# Minibinder substitutions against a ribosomal subunit interface protein

The target was the ribosomal subunit interface protein from Echinimonadaceae.

Target sequence: MNIEITCKTMPVTPSIREHISYAFSKLERLDVQLINPRVVIEKDGNDIMVEARILTPGNEIFAKANHENFQTATNRLVDKLKQQVIRHRGKQTTARTQAA

Starting binder sequence: MSERERYHRLSYRLIRDDIRSFLEGYKSGKSTLPREKAEDLAWVLKMEANVVLQESAEFISKEEKKELKRLAKELKKAHKELSQ

Structure prediction before any mutation:
């Protein structure tokens, strides 16, 4: 999965990129098409905020989370995105192709 | 080897290499990062190393833990200097 990762306060290092990729792989397991995933990282004092915007067929999901640990913030972010995917998928299996 | 074990071993290798790269640039004076960005990066890498020491400990050797602790100590010193 190709994830666009940006951070205006510091470089996005290989270790940061790998953790995001690993966390988002858990989202891929939900058998949903993830289109143009974008992650923004921001350090705010001693806190790290991560936010994501992802397109899915017929929907857009967005979440943000923060924690002093980058890994924890990212895991919380993915948990929130996962909940949105699960909620939507359970309701709208036939609607996913209607937004052509 | 499980995907989780592979991730933790890779996570150690990547944070080790990221800290080594940061410290090399910082100590040599060749880094082009503005001071504020270097301070932020040092802080994030320090926190990431602490997480790896806590959460990946069962997947890395005693020697690897010792090396990461050594690097984290040097990084903490660099962060303190950058924040002054």
């Amino acid at each position: 999965m190709n994830i666009e990762i940006t951070c205006k306060t510091m470089p996005v290092t290989p270790s940061i990129r790998e953790h995001i990729s690993y966390a988002f792989s858990k989202l891929e397991r939900l058998d949903v098409q993830l289109i143009n995933p974008r992650v923004v990282i921001e350090k705010d004092g001693n806190d790290i905020m991560v936010e994501a915007r992802i397109l899915t067929p017929g929907n857009e999901i967005f979440a943000k989370a923060n924690h002093e640990n980058f890994q924890t913030a990212t895991n919380r972010l993915v948990d929130k995105l996962k909940q949105q995917v699960i909620r939507h998928r359970g309701k709208q299996t036939t609607a996913r192709t209607q937004a052509a | 080897m499980s995907e989780r074990e592979r991730y933790h071993r890779l996570s150690y290798r990547l944070i080790r290499d990221d800290i080594r790269s940061f410290l090399e640039g910082y100590k040599s004076g060749k880094s082009t990062l503005p001071r504020e960005k270097a301070e932020d990066l040092a802080w994030v890498l320090k926190m990431e190393a602490n997480v790896v020491l806590q959460e990946s400990a069962e997947f890395i050797s005693k020697e690897e833990k010792k090396e990461l602790k050594r690097l984290a100590k040097e990084l903490k010193k660099a962060h303190k200097e950058l924040s002054q």

All structures and binding outcomes came from computational prediction, not measurement.

## p.Leu10Met + p.Asp18Ser

On this prediction, p.Leu10Met + p.Asp18Ser made binding much weaker. In binder helix 1, Met10 retained leucine's packing against target Glu18. Ser18, however, lost aspartate's hydrogen bonds to target Thr13 and Ser15, the likelier cause, although neither substitution was tested alone.

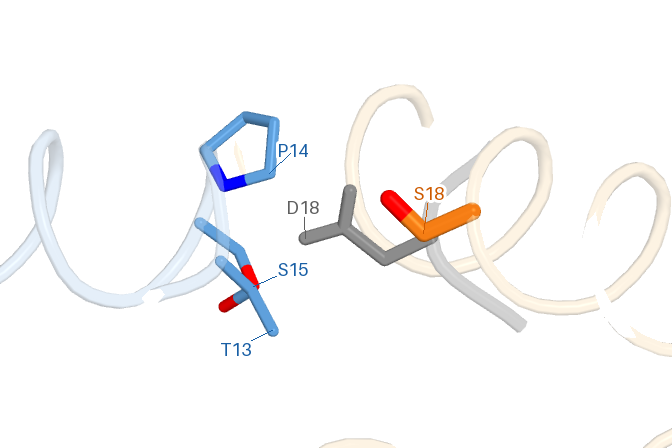
Binder p.Asp18Ser beside target Thr13, Pro14 and Ser15, with the old side chain gray, the new one orange and target residues blue. Dashes in these pictures mark polar contacts in a single prediction; the text follows the consensus of the predictions, so the two can differ.

## p.Ile15Thr

Once p.Ile15Thr was made, the binder was predicted to grip more loosely than the running best, still the starting design. Both side chains only grazed target Ser15 from helix 1, so the contacts did not explain the decline.

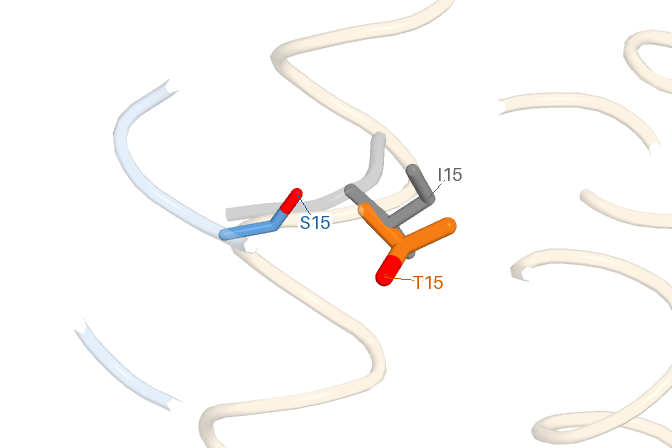
Binder p.Ile15Thr beside target Ser15.

## p.Asp40Asn

Modelled with the target, the p.Asp40Asn variant appeared to bind more strongly and became the running best. In helix 2, Asn40 exchanged a salt bridge with target Lys43 for hydrogen bonds to that lysine and the Thr9 backbone. An amide can both donate and accept hydrogen bonds, which probably suited it to linking this target strand and loop.

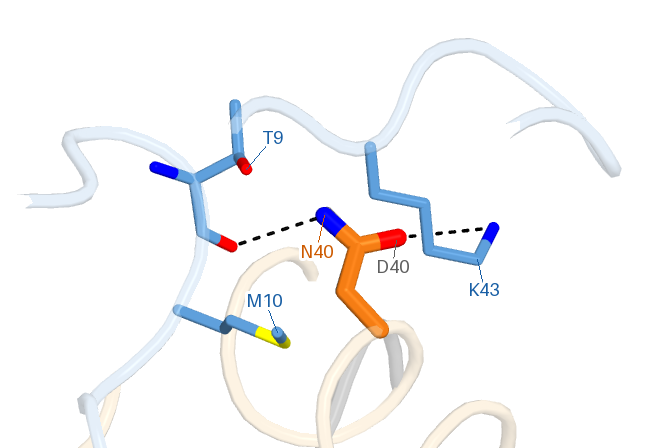
Binder p.Asp40Asn beside target Thr9, Met10 and Lys43.

## p.Trp43Phe + p.Met47Gln

The prediction for p.Trp43Phe + p.Met47Gln was enhanced affinity, and both joined Asn40 in the running best. In helix 2, Phe43 kept tryptophan's packing against target Lys43, Asn46 and Ile48 but lost Glu68. Whereas Met47 had skimmed target Glu68, Gln47 hydrogen-bonded to the backbone of Glu68 and Phe70. These bonds plausibly helped, though the pairing left the credit uncertain.

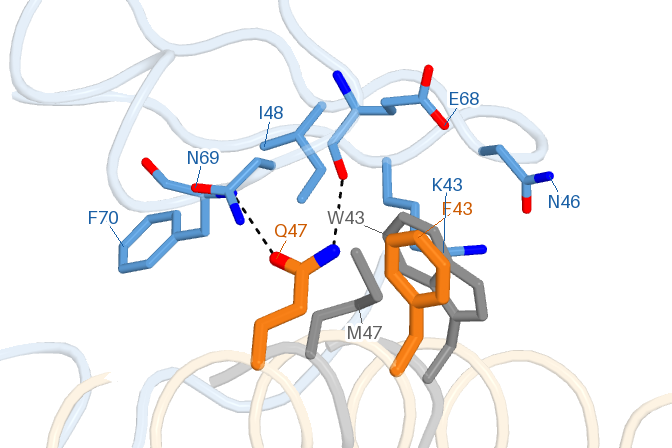
Binder p.Trp43Phe + p.Met47Gln beside target Lys43, Asn46, Ile48, Glu68 and Phe70.

## p.Leu41Trp

As a variant of the running best, p.Leu41Trp was a much weaker predicted binder. Trp41 kept leucine's contacts with target Pro11 and Thr13 and added Met10, but binder Lys37 and Asn40 lost their packing on that methionine. The large ring may have displaced its helix 2 neighbours.

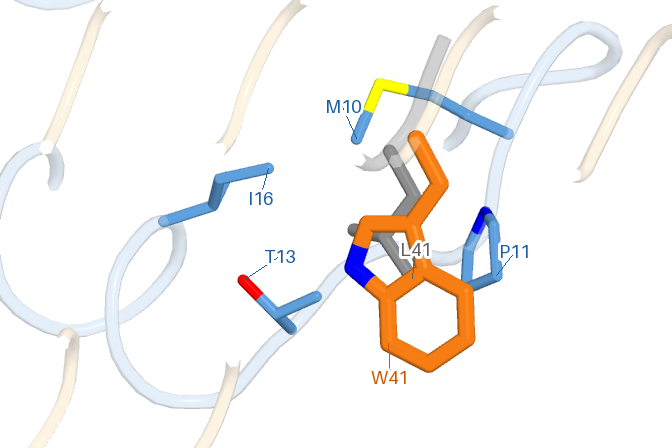
Binder p.Leu41Trp beside target Met10, Pro11 and Thr13.

## p.Gln47Glu

By this prediction, p.Gln47Glu weakened binding. Glu47 lost the hydrogen bonds to the target backbone at Glu68 and Phe70 and found no stable contact. Glutamate resembles glutamine in shape but lacks its side-chain donor and brings negative charge near target Glu68, either of which could explain the loss.

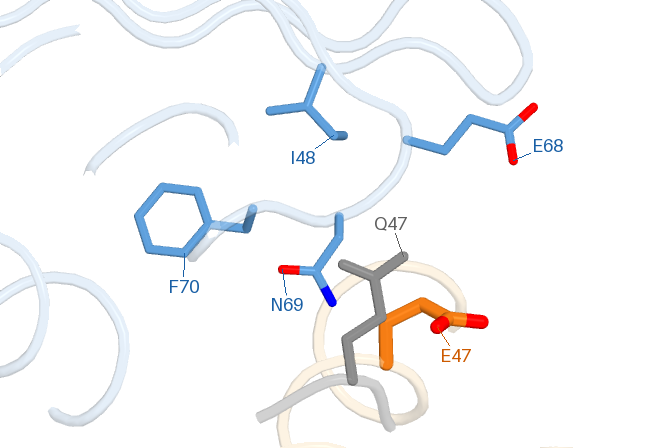
Binder p.Gln47Glu beside target Glu68, Asn69 and Phe70.

## p.Leu33Phe + p.Glu55Val

With p.Leu33Phe + p.Glu55Val in place, the computed grip was looser than that of the running best. In the binder's loop, Phe33 rested on target Pro11 as leucine had. In helix 2, Val55 could not replace glutamate's hydrogen bond to target Gln71, a possible cause that was not isolated.

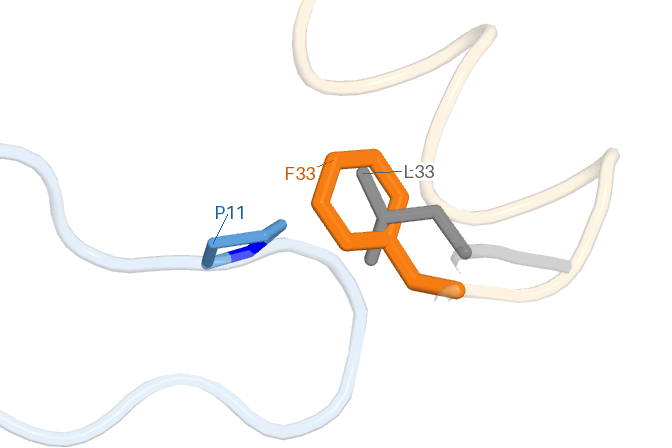
Binder p.Leu33Phe beside target Pro11.

## p.Lys37Gln + p.Gln47Met

In the modelled complex, p.Lys37Gln + p.Gln47Met appeared to bind more weakly. Gln37 preserved lysine's packing against target Thr9 and Met10. Restoring Met47 traded the backbone hydrogen bonds for packing on target Glu68, again suggesting that the amide mattered, although Gln37 may have contributed.

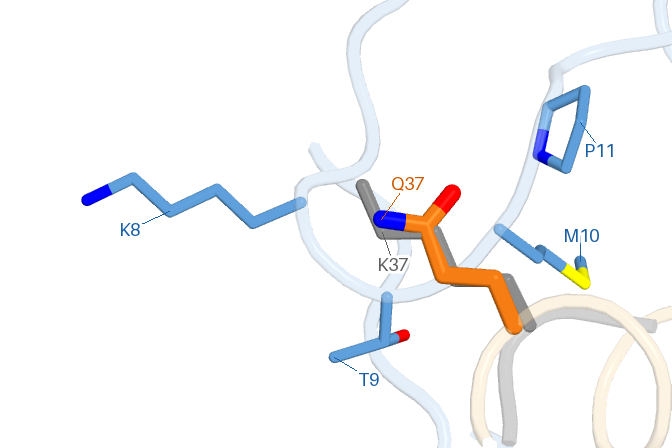
Binder p.Lys37Gln beside target Thr9 and Met10.

## p.Asp18Ser + p.Glu36Arg

The prediction classed p.Asp18Ser + p.Glu36Arg as affinity-reducing. Arg36, like the glutamate before it, only brushed target Thr9 from helix 2. Ser18 again gave up the bonds to target Thr13 and Ser15. Those residues lie where a target helix begins, a site whose exposed backbone NH groups generally favor a carboxylate.

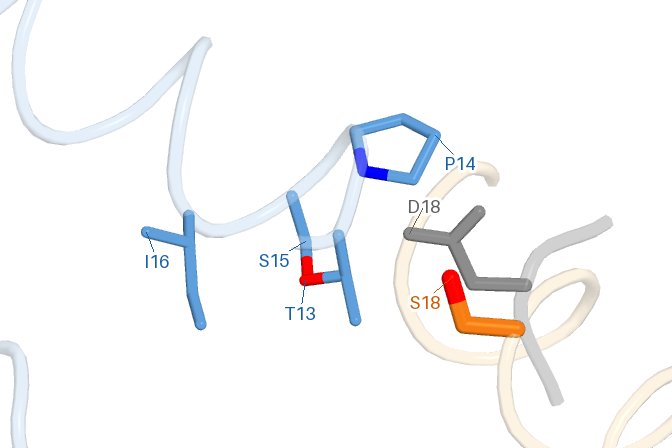
Binder p.Asp18Ser beside target Thr13, Pro14 and Ser15.

## p.Asn40Gln

Relative to the running best, p.Asn40Gln was a weaker binder in the model. Gln40 lay against target Thr9 and Met10 but lost asparagine's hydrogen bonds to Thr9 and Lys43. One extra methylene apparently put the amide out of register.

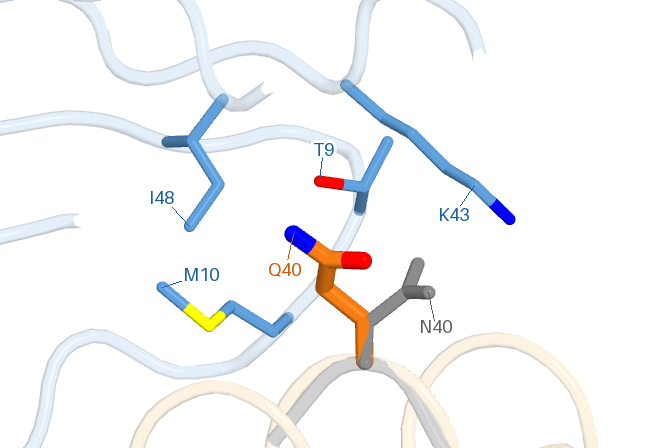
Binder p.Asn40Gln beside target Thr9, Met10 and Lys43.

## p.Val44Phe + p.Gln47Met

On this prediction, p.Val44Phe + p.Gln47Met made binding much weaker. Phe44, in helix 2, touched the same hydrophobic target residues as valine: Met10, Ile16 and Phe70. Met47 forfeited the backbone bonds, and binder Asn40 lost its bond to target Lys43. The decline exceeded that of the earlier Met47 reversion, suggesting additional crowding by the ring.

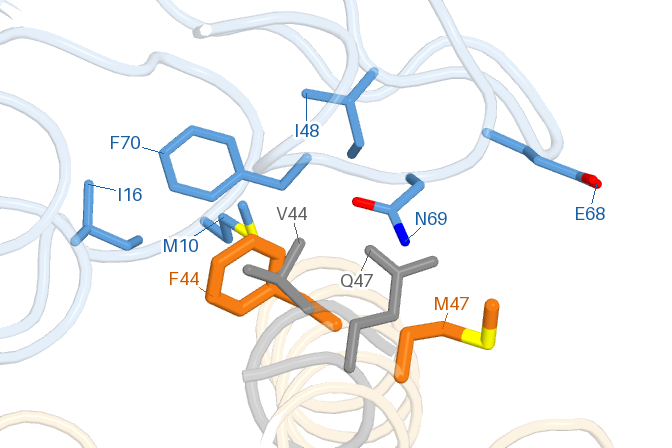
Binder p.Val44Phe + p.Gln47Met beside target Met10, Ile16, Glu68 and Phe70.

## p.Leu14Glu + p.Leu33Trp

Once p.Leu14Glu + p.Leu33Trp was introduced, the binder was expected to hold the target far more loosely. Trp33 kept the contact with target Pro11. In helix 1, Glu14 lost leucine's packing on target Pro14 and placed a negative charge near target Glu18. Repulsion was a plausible cause, though not separable from the tryptophan's effect.

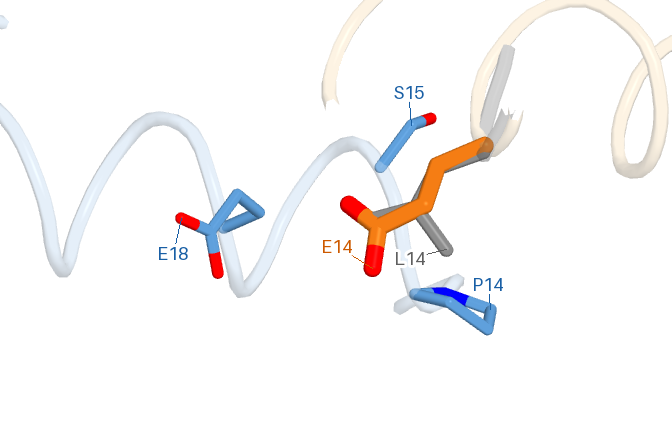
Binder p.Leu14Glu beside target Pro14, Ser15 and Glu18.

## p.Phe43Ser

Modelled with the target, p.Phe43Ser seemed to bind about as well as the running best and was not retained. Ser43 gave up the ring's packing against target Asn46 and Ile48 and scarcely reached Lys43. That packing therefore appeared to contribute little.

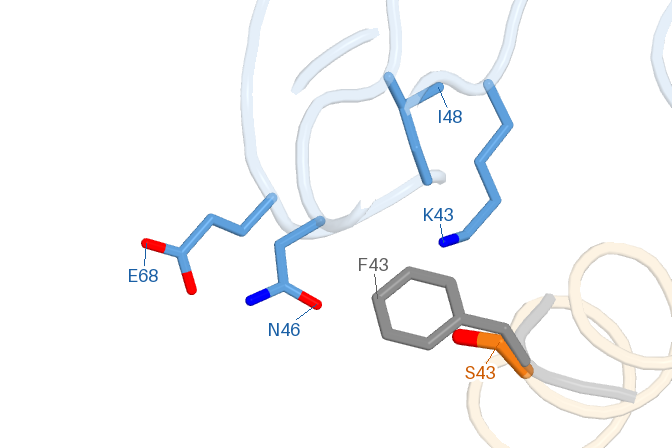
Binder p.Phe43Ser beside target Lys43, Asn46 and Ile48.

## p.Asp18Trp + p.Val51Tyr

The computed effect of p.Asp18Trp + p.Val51Tyr was sharply reduced affinity. Trp18 lay against target Thr13 and Pro14 without aspartate's hydrogen bonds. In helix 2, Tyr51 added target Asn69 to valine's contact with Gln71. The added packing apparently did not offset the lost bonds, and either ring may have fitted poorly.

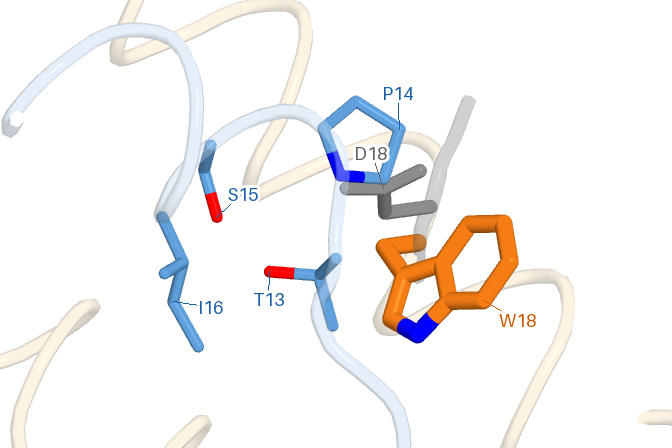
Binder p.Asp18Trp beside target Thr13, Pro14 and Ser15.

## p.Val44Tyr

As a variant of the running best, p.Val44Tyr was a weaker predicted binder. Tyr44 kept valine's contacts, reached target Ile48 and hydrogen-bonded to Ser15 and the Ile16 backbone. However, binder Leu45 lost its packing on target Ile16, and binder Gln47 its bond to target Phe70. As with phenylalanine, the ring seemed to disturb its neighbours.

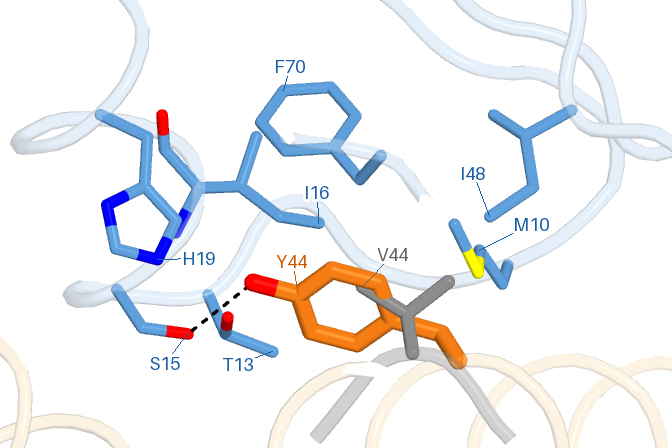
Binder p.Val44Tyr beside target Met10, Ser15, Ile16, Ile48 and Phe70.

## p.Asp18Ala + p.Leu41Glu

By this prediction, p.Asp18Ala + p.Leu41Glu greatly weakened binding. The variant could not be placed reliably on the target, so its contacts were unknown. Alanine cannot form aspartate's side-chain bonds to target Thr13 and Ser15, and glutamate added charge where leucine had met target Pro11 and Thr13. Either could have been responsible.

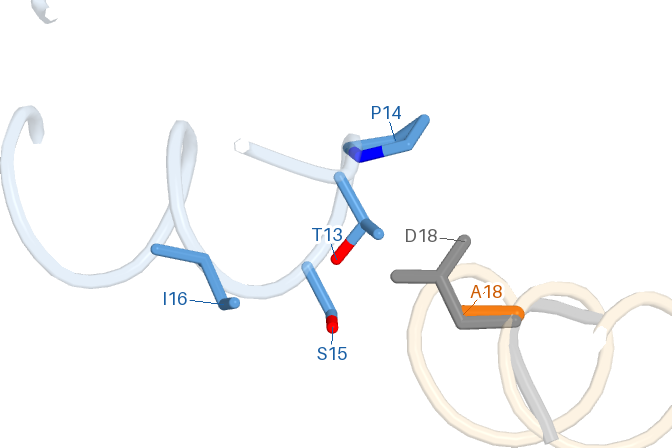
Binder p.Asp18Ala, superimposed on the running best's pose, beside target Thr13, Pro14 and Ser15.

## Overall best design

The best design carried p.Asp40Asn + p.Trp43Phe + p.Met47Gln. Its interface was modelled with confidence, and its predicted binding was far stronger than that of the starting design.

Final binder sequence: MSERERYHRLSYRLIRDDIRSFLEGYKSGKSTLPREKAENLAFVLKQEANVVLQESAEFISKEEKKELKRLAKELKKAHKELSQ

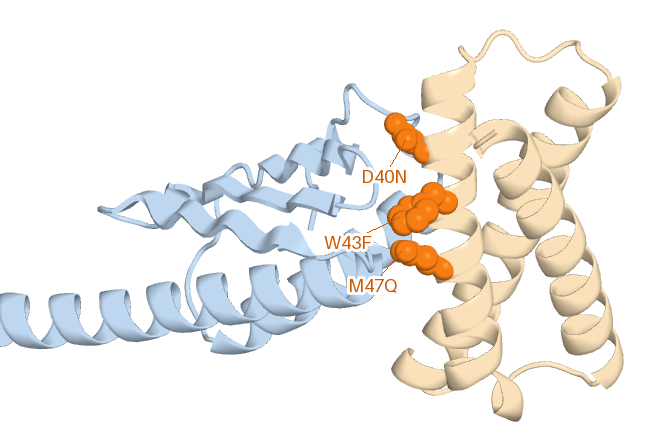
The final complex, with the target pale blue, the binder pale orange and the p.Asp40Asn + p.Trp43Phe + p.Met47Gln side chains as orange spheres.

## What the predictions favored

The predictions favored precisely placed hydrogen bonds to the target backbone. Binder position 40 preferred asparagine, linking target Thr9 and Lys43, over aspartate or glutamine. Position 47 preferred glutamine, facing target Glu68 and Phe70. Binder Asp18 appeared important at target Thr13 and Ser15: every variant lacking it fared worse, although each carried a second substitution.

Between these anchors, the models favored modestly sized aliphatic side chains, with binder Leu41 against target Pro11 and Thr13, and binder Val44 against target Met10, Ile16 and Phe70. Binder Ile15 was preferred to threonine, while position 43 tolerated serine. Evidence for keeping binder Leu14 and Glu55 came only from paired substitutions.

The predictions argued against aromatic rings at binder positions 41 and 44, even when they added contacts, and against acidic side chains at position 47 and probably 14, both of which faced target glutamates.